Researcher: The target is the medium/long-chain acyl-CoA thioesterase YigI from Pseudomonadota.

Target sequence: MTAAAPDPTALRERVAASLARQGMMRHLGVRLVDVAPGTVTLALPYSDKVTQQQDGFHGGAMGALADIAGGYAGLTVAPDGMEVTTVEYKINFLAAFQDGELLAIGRVVRAGRRIIVTTAELVHVAPDGTRSPCAVMQQTLVPVPKTY

Starting minibinder: SSEEEELVAEAIEETIELVDEAEEEGEGLEDVEVDVKIIKALEEKYKAAKNPAVKSLYEKFISAFIWWVELILAQR

The two are predicted to dock like this:
Amino acid sequence: MTAAAPDPTALRERVAASLARQGMMRHLGVRLVDVAPGTVTLALPYSDKVTQQQDGFHGGAMGALADIAGGYAGLTVAPDGMEVTTVEYKINFLAAFQDGELLAIGRVVRAGRRIIVTTAELVHVAPDGTRSPCAVMQQTLVPVPKTY
Amino acid sequence: SSEEEELVAEAIEETIELVDEAEEEGEGLEDVEVDVKIIKALEEKYKAAKNPAVKSLYEKFISAFIWWVELILAQR
Repeated sequence: MTAAAPDPTALRERVAASLARQGMMRHLGVRLVDVAPGTVTLALPYSDKVTQQQDGFHGGAMGALADIAGGYAGLTVAPDGMEVTTVEYKINFLAAFQDGELLAIGRVVRAGRRIIVTTAELVHVAPDGTRSPCAVMQQTLVPVPKTY
Repeated sequence: SSEEEELVAEAIEETIELVDEAEEEGEGLEDVEVDVKIIKALEEKYKAAKNPAVKSLYEKFISAFIWWVELILAQR
């Protein structure tokens, strides 16, 4: 038997504690939707704080959301006492939206002690509940010692 | 650019292979010893790389691993 599966409550607490320290995410209104081993879902509501010059979700905001969704998915499989840092990610923007909210679903592709590879999908949820693909991302993370 | 993105993707794959090899060779060694081996190998990749985005990638990996090593050494 390998190590026992992590307690889902403990994983959520780990991710929530990390997210609470991110002033940018607090400012933008990002919320934690779901945490499971190897996957994290975040939500970013549409607001004045995230618009680009033609009123769509700003690509930088989408990038930041995807980055932390993939990052937190990676954190769920990182060794105890660690945080993660992004080495690089690539995002492809698929469509623009001007309402509702974005869900970012991060998933671990490859777990490793020193390198974790993740993806994230951004999905637009319209006010009527209609879901549409918004962006896709691939990411490389390195676990680093936690300093808080 | 598309060509630059491919070069960066190749460098990521090479780094993953380099890390996997160092971990395999270093089975039984302390984490810091394996990390130092990885850092040295990445420094050689950094020196050899010509594309600025590829050099930047190697620098980011090196920085991440150095942070780990510095913390461990400070605790000794």

Modeller: Every structure and every effect on binding here comes from computation, not experiment.

Researcher: The first step changes binder isoleucine 16, which lies against target Ile115 from helix 1, to glutamate. How should the variant rank against its parent, the starting design?

Modeller: Far below it in predicted binding. No reliable pose emerges, probably because a carboxylate suits this hydrophobic contact poorly.

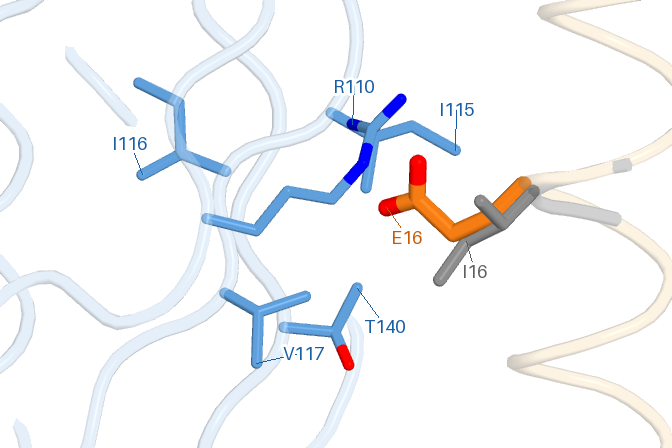
Isoleucine 16 to glutamate, overlaid on the parent's pose, with the old side chain gray, the new one orange and target residues, including Ile115 and Val117, blue. Here and below, any dashes link polar atoms that lie close in one sampled model; the text counts only contacts that most of the models share.

Researcher: In helix 3, binder tryptophan 68 touches target Met82 and Pro145. Does changing it to lysine leave affinity intact?

Modeller: Predicted affinity actually rises sharply, and this becomes the parent. Lys68 meets target Val144, despite the like charge of target Arg114 nearby. Binder Leu71 gains target Val144 and Thr147, and binder Gln75 hydrogen-bonds to the target's Lys146 backbone, though binder Phe61 and Trp67 each lose a contact. Removing the bulky ring may let the helix end settle closer.

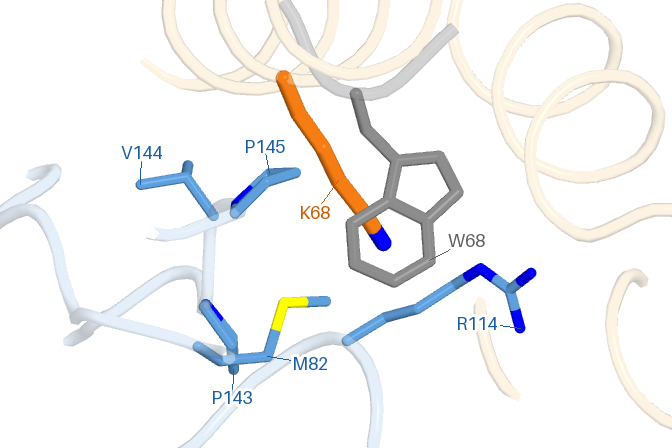
Tryptophan 68 to lysine, with target Met82, Arg114, Val144 and Pro145.

Researcher: Next come isoleucine 12 to glutamine, alanine 64 to leucine and lysine 68 back to tryptophan. The old residues touch target Glu88, Val142 and Val144, respectively. Does this variant outperform the parent?

Modeller: No, it is predicted to underperform badly, with no dependable placement. Restoring tryptophan plausibly undoes the earlier gain, but the other changes may also contribute.

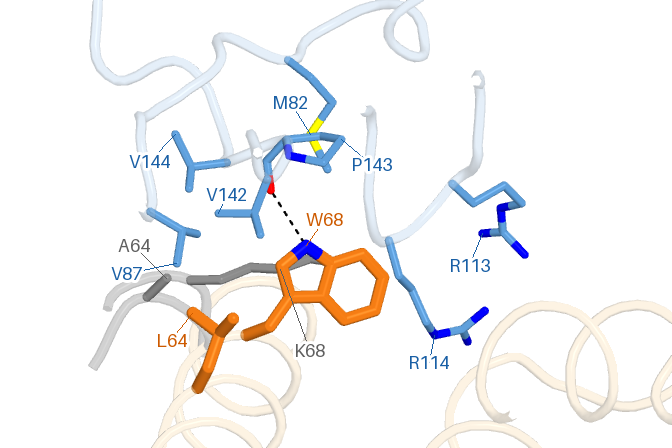
Lysine 68 to tryptophan and alanine 64 to leucine, with target Met82, Val142 and Val144.

Researcher: Take isoleucine 12 to serine, aspartate 31 to glutamate and lysine 60 to arginine. Ile12 touches target Glu88, Asp31 in helix 2 pairs with target Arg113 and Arg114, and Lys60 grazes target Val87. Is this a better binder?

Modeller: No, a poorer one in the predictions. Glu31 keeps both salt bridges and Arg60 hydrogen-bonds to the target's Val87 backbone. However, Ser12 hardly reaches the target and binder Glu5 stops packing against target Lys90, so looser helix 1 packing may be responsible.

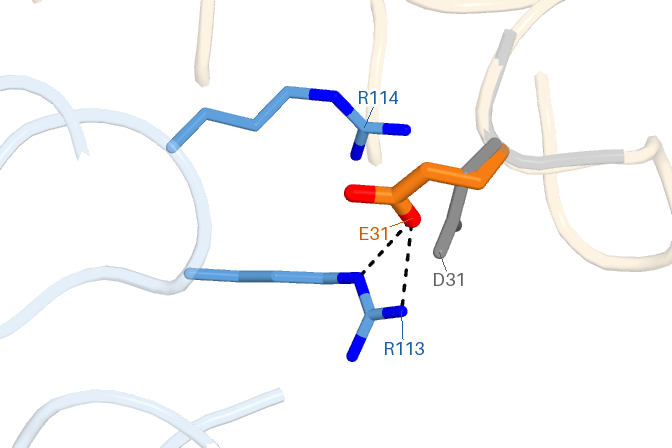
Aspartate 31 to glutamate, with target Arg113 and Arg114.

Researcher: Binder isoleucine 38, in helix 2, only brushes target Arg114. Is binding enhanced by changing it to tyrosine?

Modeller: No, predicted binding is greatly diminished, and the pose is uncertain. So slight a contact doesn't explain that; perhaps the large ring crowds the interface or the binder's own helices.

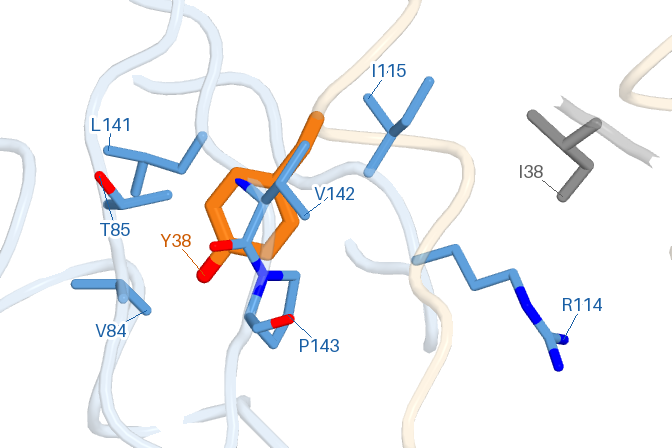
Isoleucine 38 to tyrosine, overlaid on the parent's pose, with target Arg114, Ile115 and Val142.

Researcher: Now aspartate 20 to tyrosine, glutamate 23 to tyrosine and isoleucine 38 to aspartate. The old acids pair with target Arg110 and Arg114, respectively, and Ile38 skims the latter. Where does this rank?

Modeller: Far below the parent in modelled binding, without a trustworthy pose. Removing two salt-bridging acids is a likely cost, though it can't be separated from the change at 38.

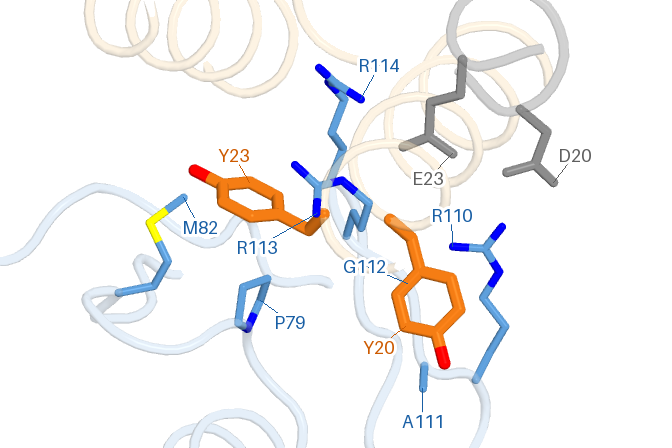
Glutamate 23 to tyrosine and aspartate 20 to tyrosine, overlaid on the parent's pose, with target Arg110 and Arg114.

Researcher: Does affinity survive aspartate 20 to serine, leucine 57 to phenylalanine and lysine 60 to isoleucine? Asp20 pairs with target Arg110, while Leu57 and Lys60 lightly touch target Glu88 and Val87.

Modeller: No, computed affinity drops steeply. Ile60 rests on target Val87, but Phe57 adds little and Ser20 cannot form the salt bridge. Binder Ile12 and Ala64 also lose their packing, and these losses probably outweigh the gain.

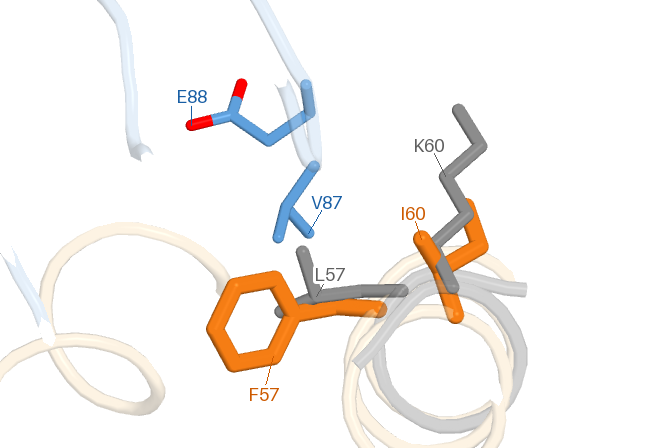
Lysine 60 to isoleucine and leucine 57 to phenylalanine, with target Val87 and Glu88.

Researcher: In helix 3, this step changes phenylalanine 61 to threonine, alanine 64 to isoleucine and lysine 68 to tyrosine. Phe61 covers target Val87, Ile115 and Thr140; the others touch target Val142 and Val144. Is it fair to say this outperforms the parent?

Modeller: No, it is expected to do far worse, and no convincing complex forms. Threonine may leave a hollow while the bulkier replacements crowd the target, but none is isolated here.

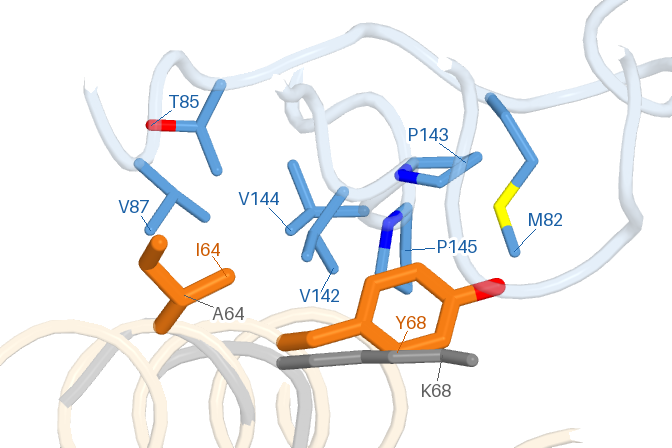
Lysine 68 to tyrosine and alanine 64 to isoleucine, overlaid on the parent's pose, with target Val142 and Val144.

Researcher: Consider valine 19 to glutamine, aspartate 35 to asparagine and lysine 68 to methionine. Val19 lies against target Arg114 and Ile115, Asp35 pairs with that arginine, and Lys68 touches target Val144. Is this version the better binder?

Modeller: No, it is predicted to be much poorer. Gln19 hydrogen-bonds to the target backbone at Arg114 and Ile115, Asn35 trades the salt bridge for a hydrogen bond, and Met68 meets target Val142. The pose shifts, with helix 1 losing target Glu88 and Lys90. The new contacts apparently fail to compensate.

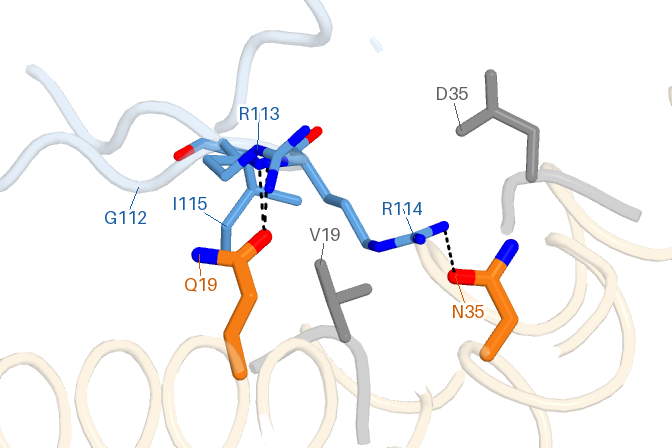
Valine 19 to glutamine and aspartate 35 to asparagine, with target Gly112, Arg114 and Ile115.

Researcher: Does glutamate 23 to tyrosine alone enhance binding? The glutamate both lies against target Arg114 and forms a salt bridge with it.

Modeller: No, modelled binding is greatly diminished, with no secure pose. The charge pairing probably matters, and this change alone could account for the earlier loss in the trio containing it.

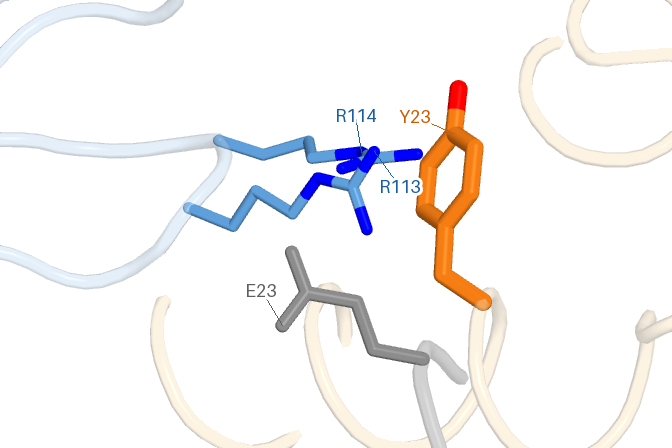
Glutamate 23 to tyrosine, with target Arg113 and Arg114.

Researcher: Binder aspartate 31 pairs with target Arg113 and Arg114 and makes a backbone hydrogen bond to the latter. How does a change to glycine rank?

Modeller: Far below the parent in the predictions, with its placement unresolved. Glycine removes the charge facing both arginines and may also loosen helix 2.

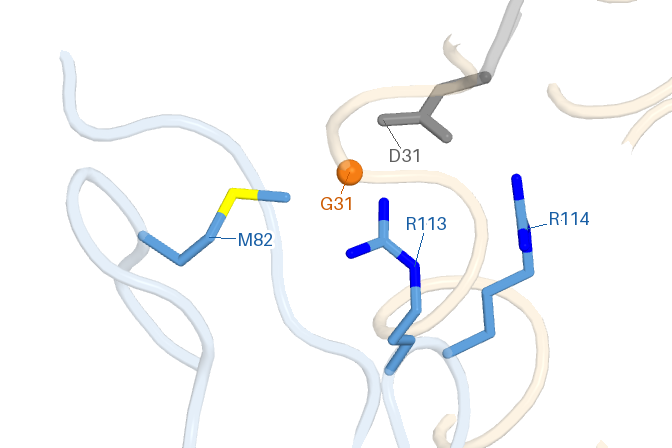
Aspartate 31 to glycine, overlaid on the parent's pose, with target Arg113 and Arg114.

Researcher: Does isoleucine 16 to phenylalanine, at the contact with target Ile115, leave affinity intact?

Modeller: No, predicted affinity drops. Phe16 reaches target Arg110, Ile115 and Val117, but binder Glu13 replaces Asp20 as that arginine's partner, and binder Ile12 loses target Glu88. The ring seems better tolerated than glutamate, yet large enough to disturb its neighbours.

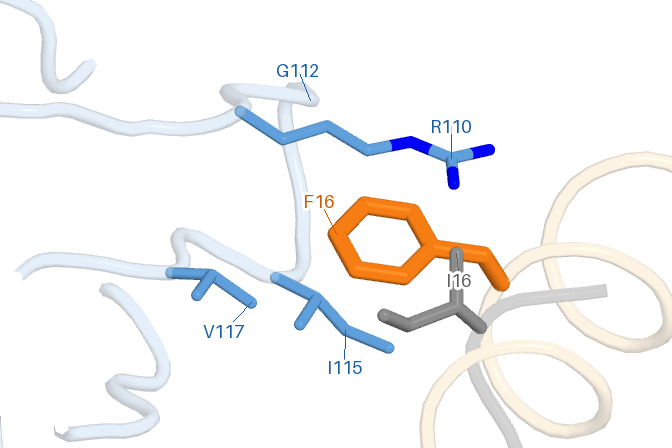
Isoleucine 16 to phenylalanine, with target Arg110, Ile115 and Val117.

Researcher: Next are tryptophan 67 to leucine, lysine 68 to arginine and isoleucine 72 to phenylalanine, all in helix 3. The first two touch target Val144, the third target Pro145. Does this variant outperform the parent?

Modeller: Yes, it is predicted to, and it becomes the parent. Leu67 keeps target Val144. Arg68, still near target Arg114, lies across target Val142 and Val144 and hydrogen-bonds to the Pro143 backbone between them. Phe72 covers target Met82 and Pro145, and binder Phe61 regains target Val142. Fuller packing plausibly outweighs the hydrogen bonds lost from binder Asp31 and Gln75, though no single change can take the credit.

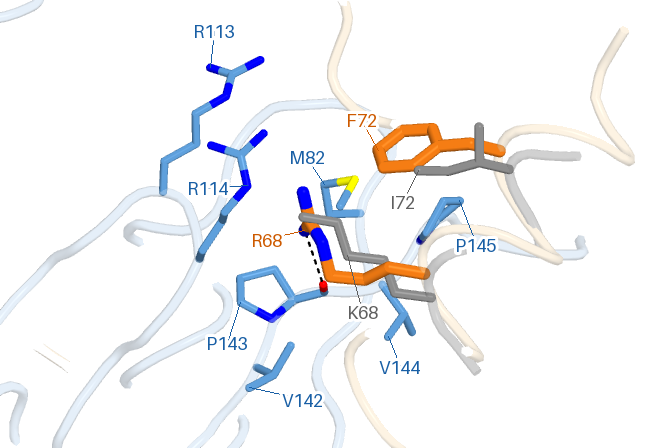
Lysine 68 to arginine and isoleucine 72 to phenylalanine, with target Met82 and Val142 through Pro145.

Researcher: Do glutamate 23 to tryptophan, phenylalanine 61 to methionine and alanine 64 to methionine make a better binder? Glu23 pairs with target Arg114, Phe61 covers target Val87, Thr140 and Val142, and Ala64 shares that last contact.

Modeller: No, a far poorer one by prediction, lacking a reliable pose. Losing the acid fits the tyrosine result at 23, and the methionines may also spoil the packing.

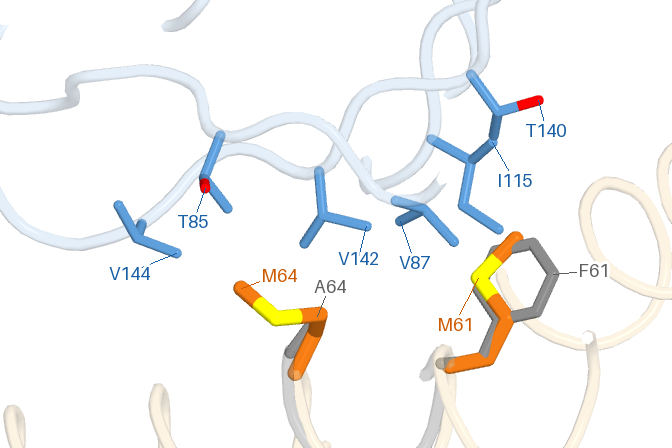
Phenylalanine 61 to methionine and alanine 64 to methionine, with target Val87, Thr140 and Val142.

Researcher: Binder glutamate 44, in helix 2, has no lasting target contact. Is binding enhanced by changing it to lysine?

Modeller: No, predicted binding is essentially unaltered, and the parent stays. Lys44 doesn't engage the target either, which probably explains why charge reversal is tolerated.

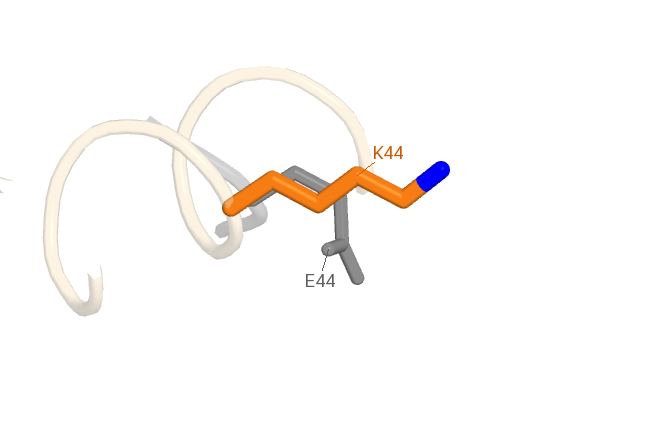
Glutamate 44 to lysine, with no target residue close enough to be drawn.

Researcher: Binder valine 34, on the same helix, rests against target Arg114. Where does a change to glutamine rank?

Modeller: Far below the parent in computed binding, with no clear pose. Valine may support the arginine's hydrocarbon stem in a way that a longer, polar side chain cannot.

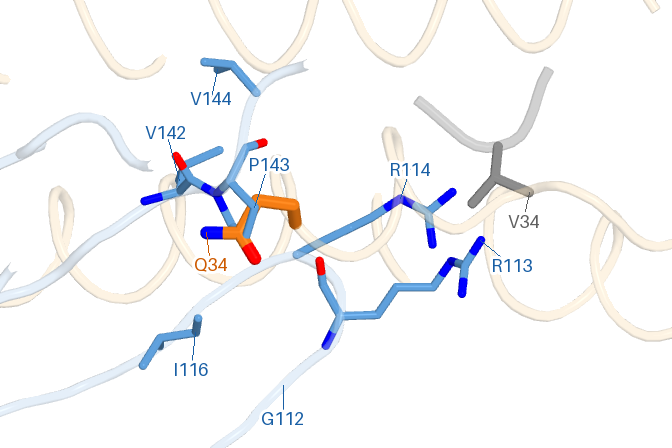
Valine 34 to glutamine, overlaid on the parent's pose, with target Arg113 and Arg114.

Researcher: Is affinity preserved with phenylalanine 61 to serine, where the ring covers target Val87, Thr140 and Val142?

Modeller: No, predicted affinity falls sharply, and the binder can't be placed with confidence. Small, polar serine presumably leaves that largely hydrophobic strand surface uncovered.

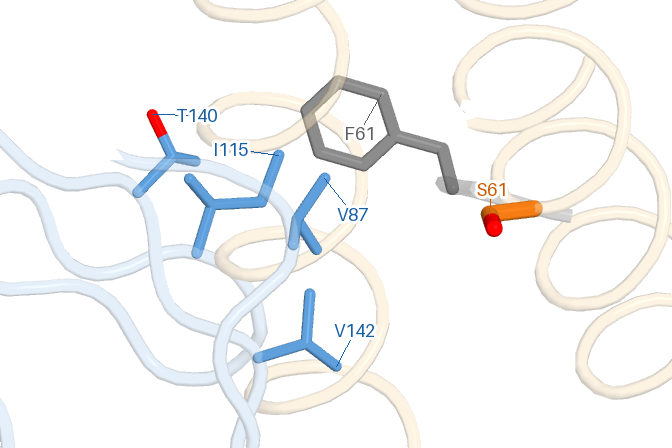
Phenylalanine 61 to serine, overlaid on the parent's pose, with target Val87, Thr140 and Val142.

Researcher: What about aspartate 31 to glutamate alone, at the salt bridges with target Arg113 and Arg114? Does it outperform the parent?

Modeller: No, predicted performance is on par, so aspartate stays. Glu31 keeps both bridges and adds a backbone hydrogen bond to target Arg114, suggesting that charge matters more than length. The earlier loss involving this change therefore probably came from binder Ser12 or Arg60, although the parent differed.

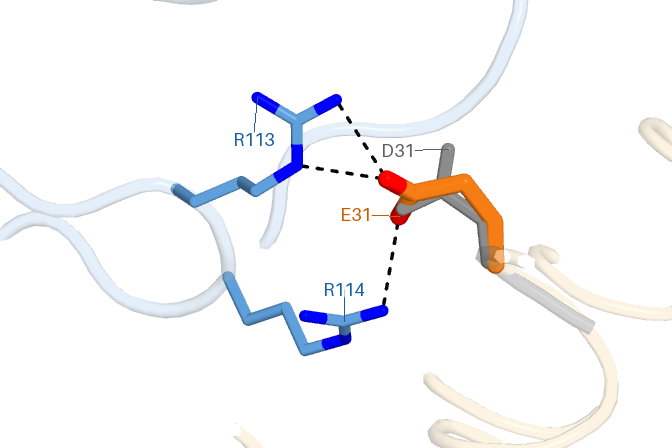
Aspartate 31 to glutamate, beside target Arg113 and Arg114.

Researcher: Which design is best overall?

Modeller: The one that differs from the start by tryptophan 67 to leucine, tryptophan 68 to arginine and isoleucine 72 to phenylalanine. It is predicted to bind far better than the starting design.

Its sequence is: SSEEEELVAEAIEETIELVDEAEEEGEGLEDVEVDVKIIKALEEKYKAAKNPAVKSLYEKFISAFILRVELFLAQR

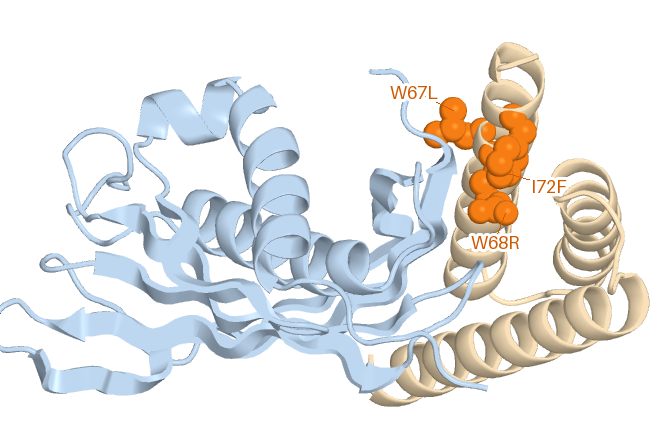
The whole final complex, with the target pale blue, the binder pale orange and side chains that differ from the start as orange spheres.

Researcher: What does this target want from a binder?

Modeller: The predictions favor acids around its arginines: binder Glu23, Asp35 and either acid at 31 for the target's Arg113 and Arg114 loop, and binder Asp20 for target Arg110. The evidence at 20 and 35 comes only from combined changes. Nearby, they favor compact hydrophobic residues at binder positions 16, 34 and 38, and probably 19.

Along the target's strands, they favor binder Phe61 over target Val87, Thr140 and Val142, probably with a small residue at binder position 64. Lysine at 68 is preferred to tryptophan, and arginine together with binder Leu67 and Phe72 does better still.

They disfavor removing those acids, putting polar side chains at 16, 34 or 61, and adding aromatic bulk at 16 or 38. Extra contacts at one position are no assurance of better predicted binding when others are lost.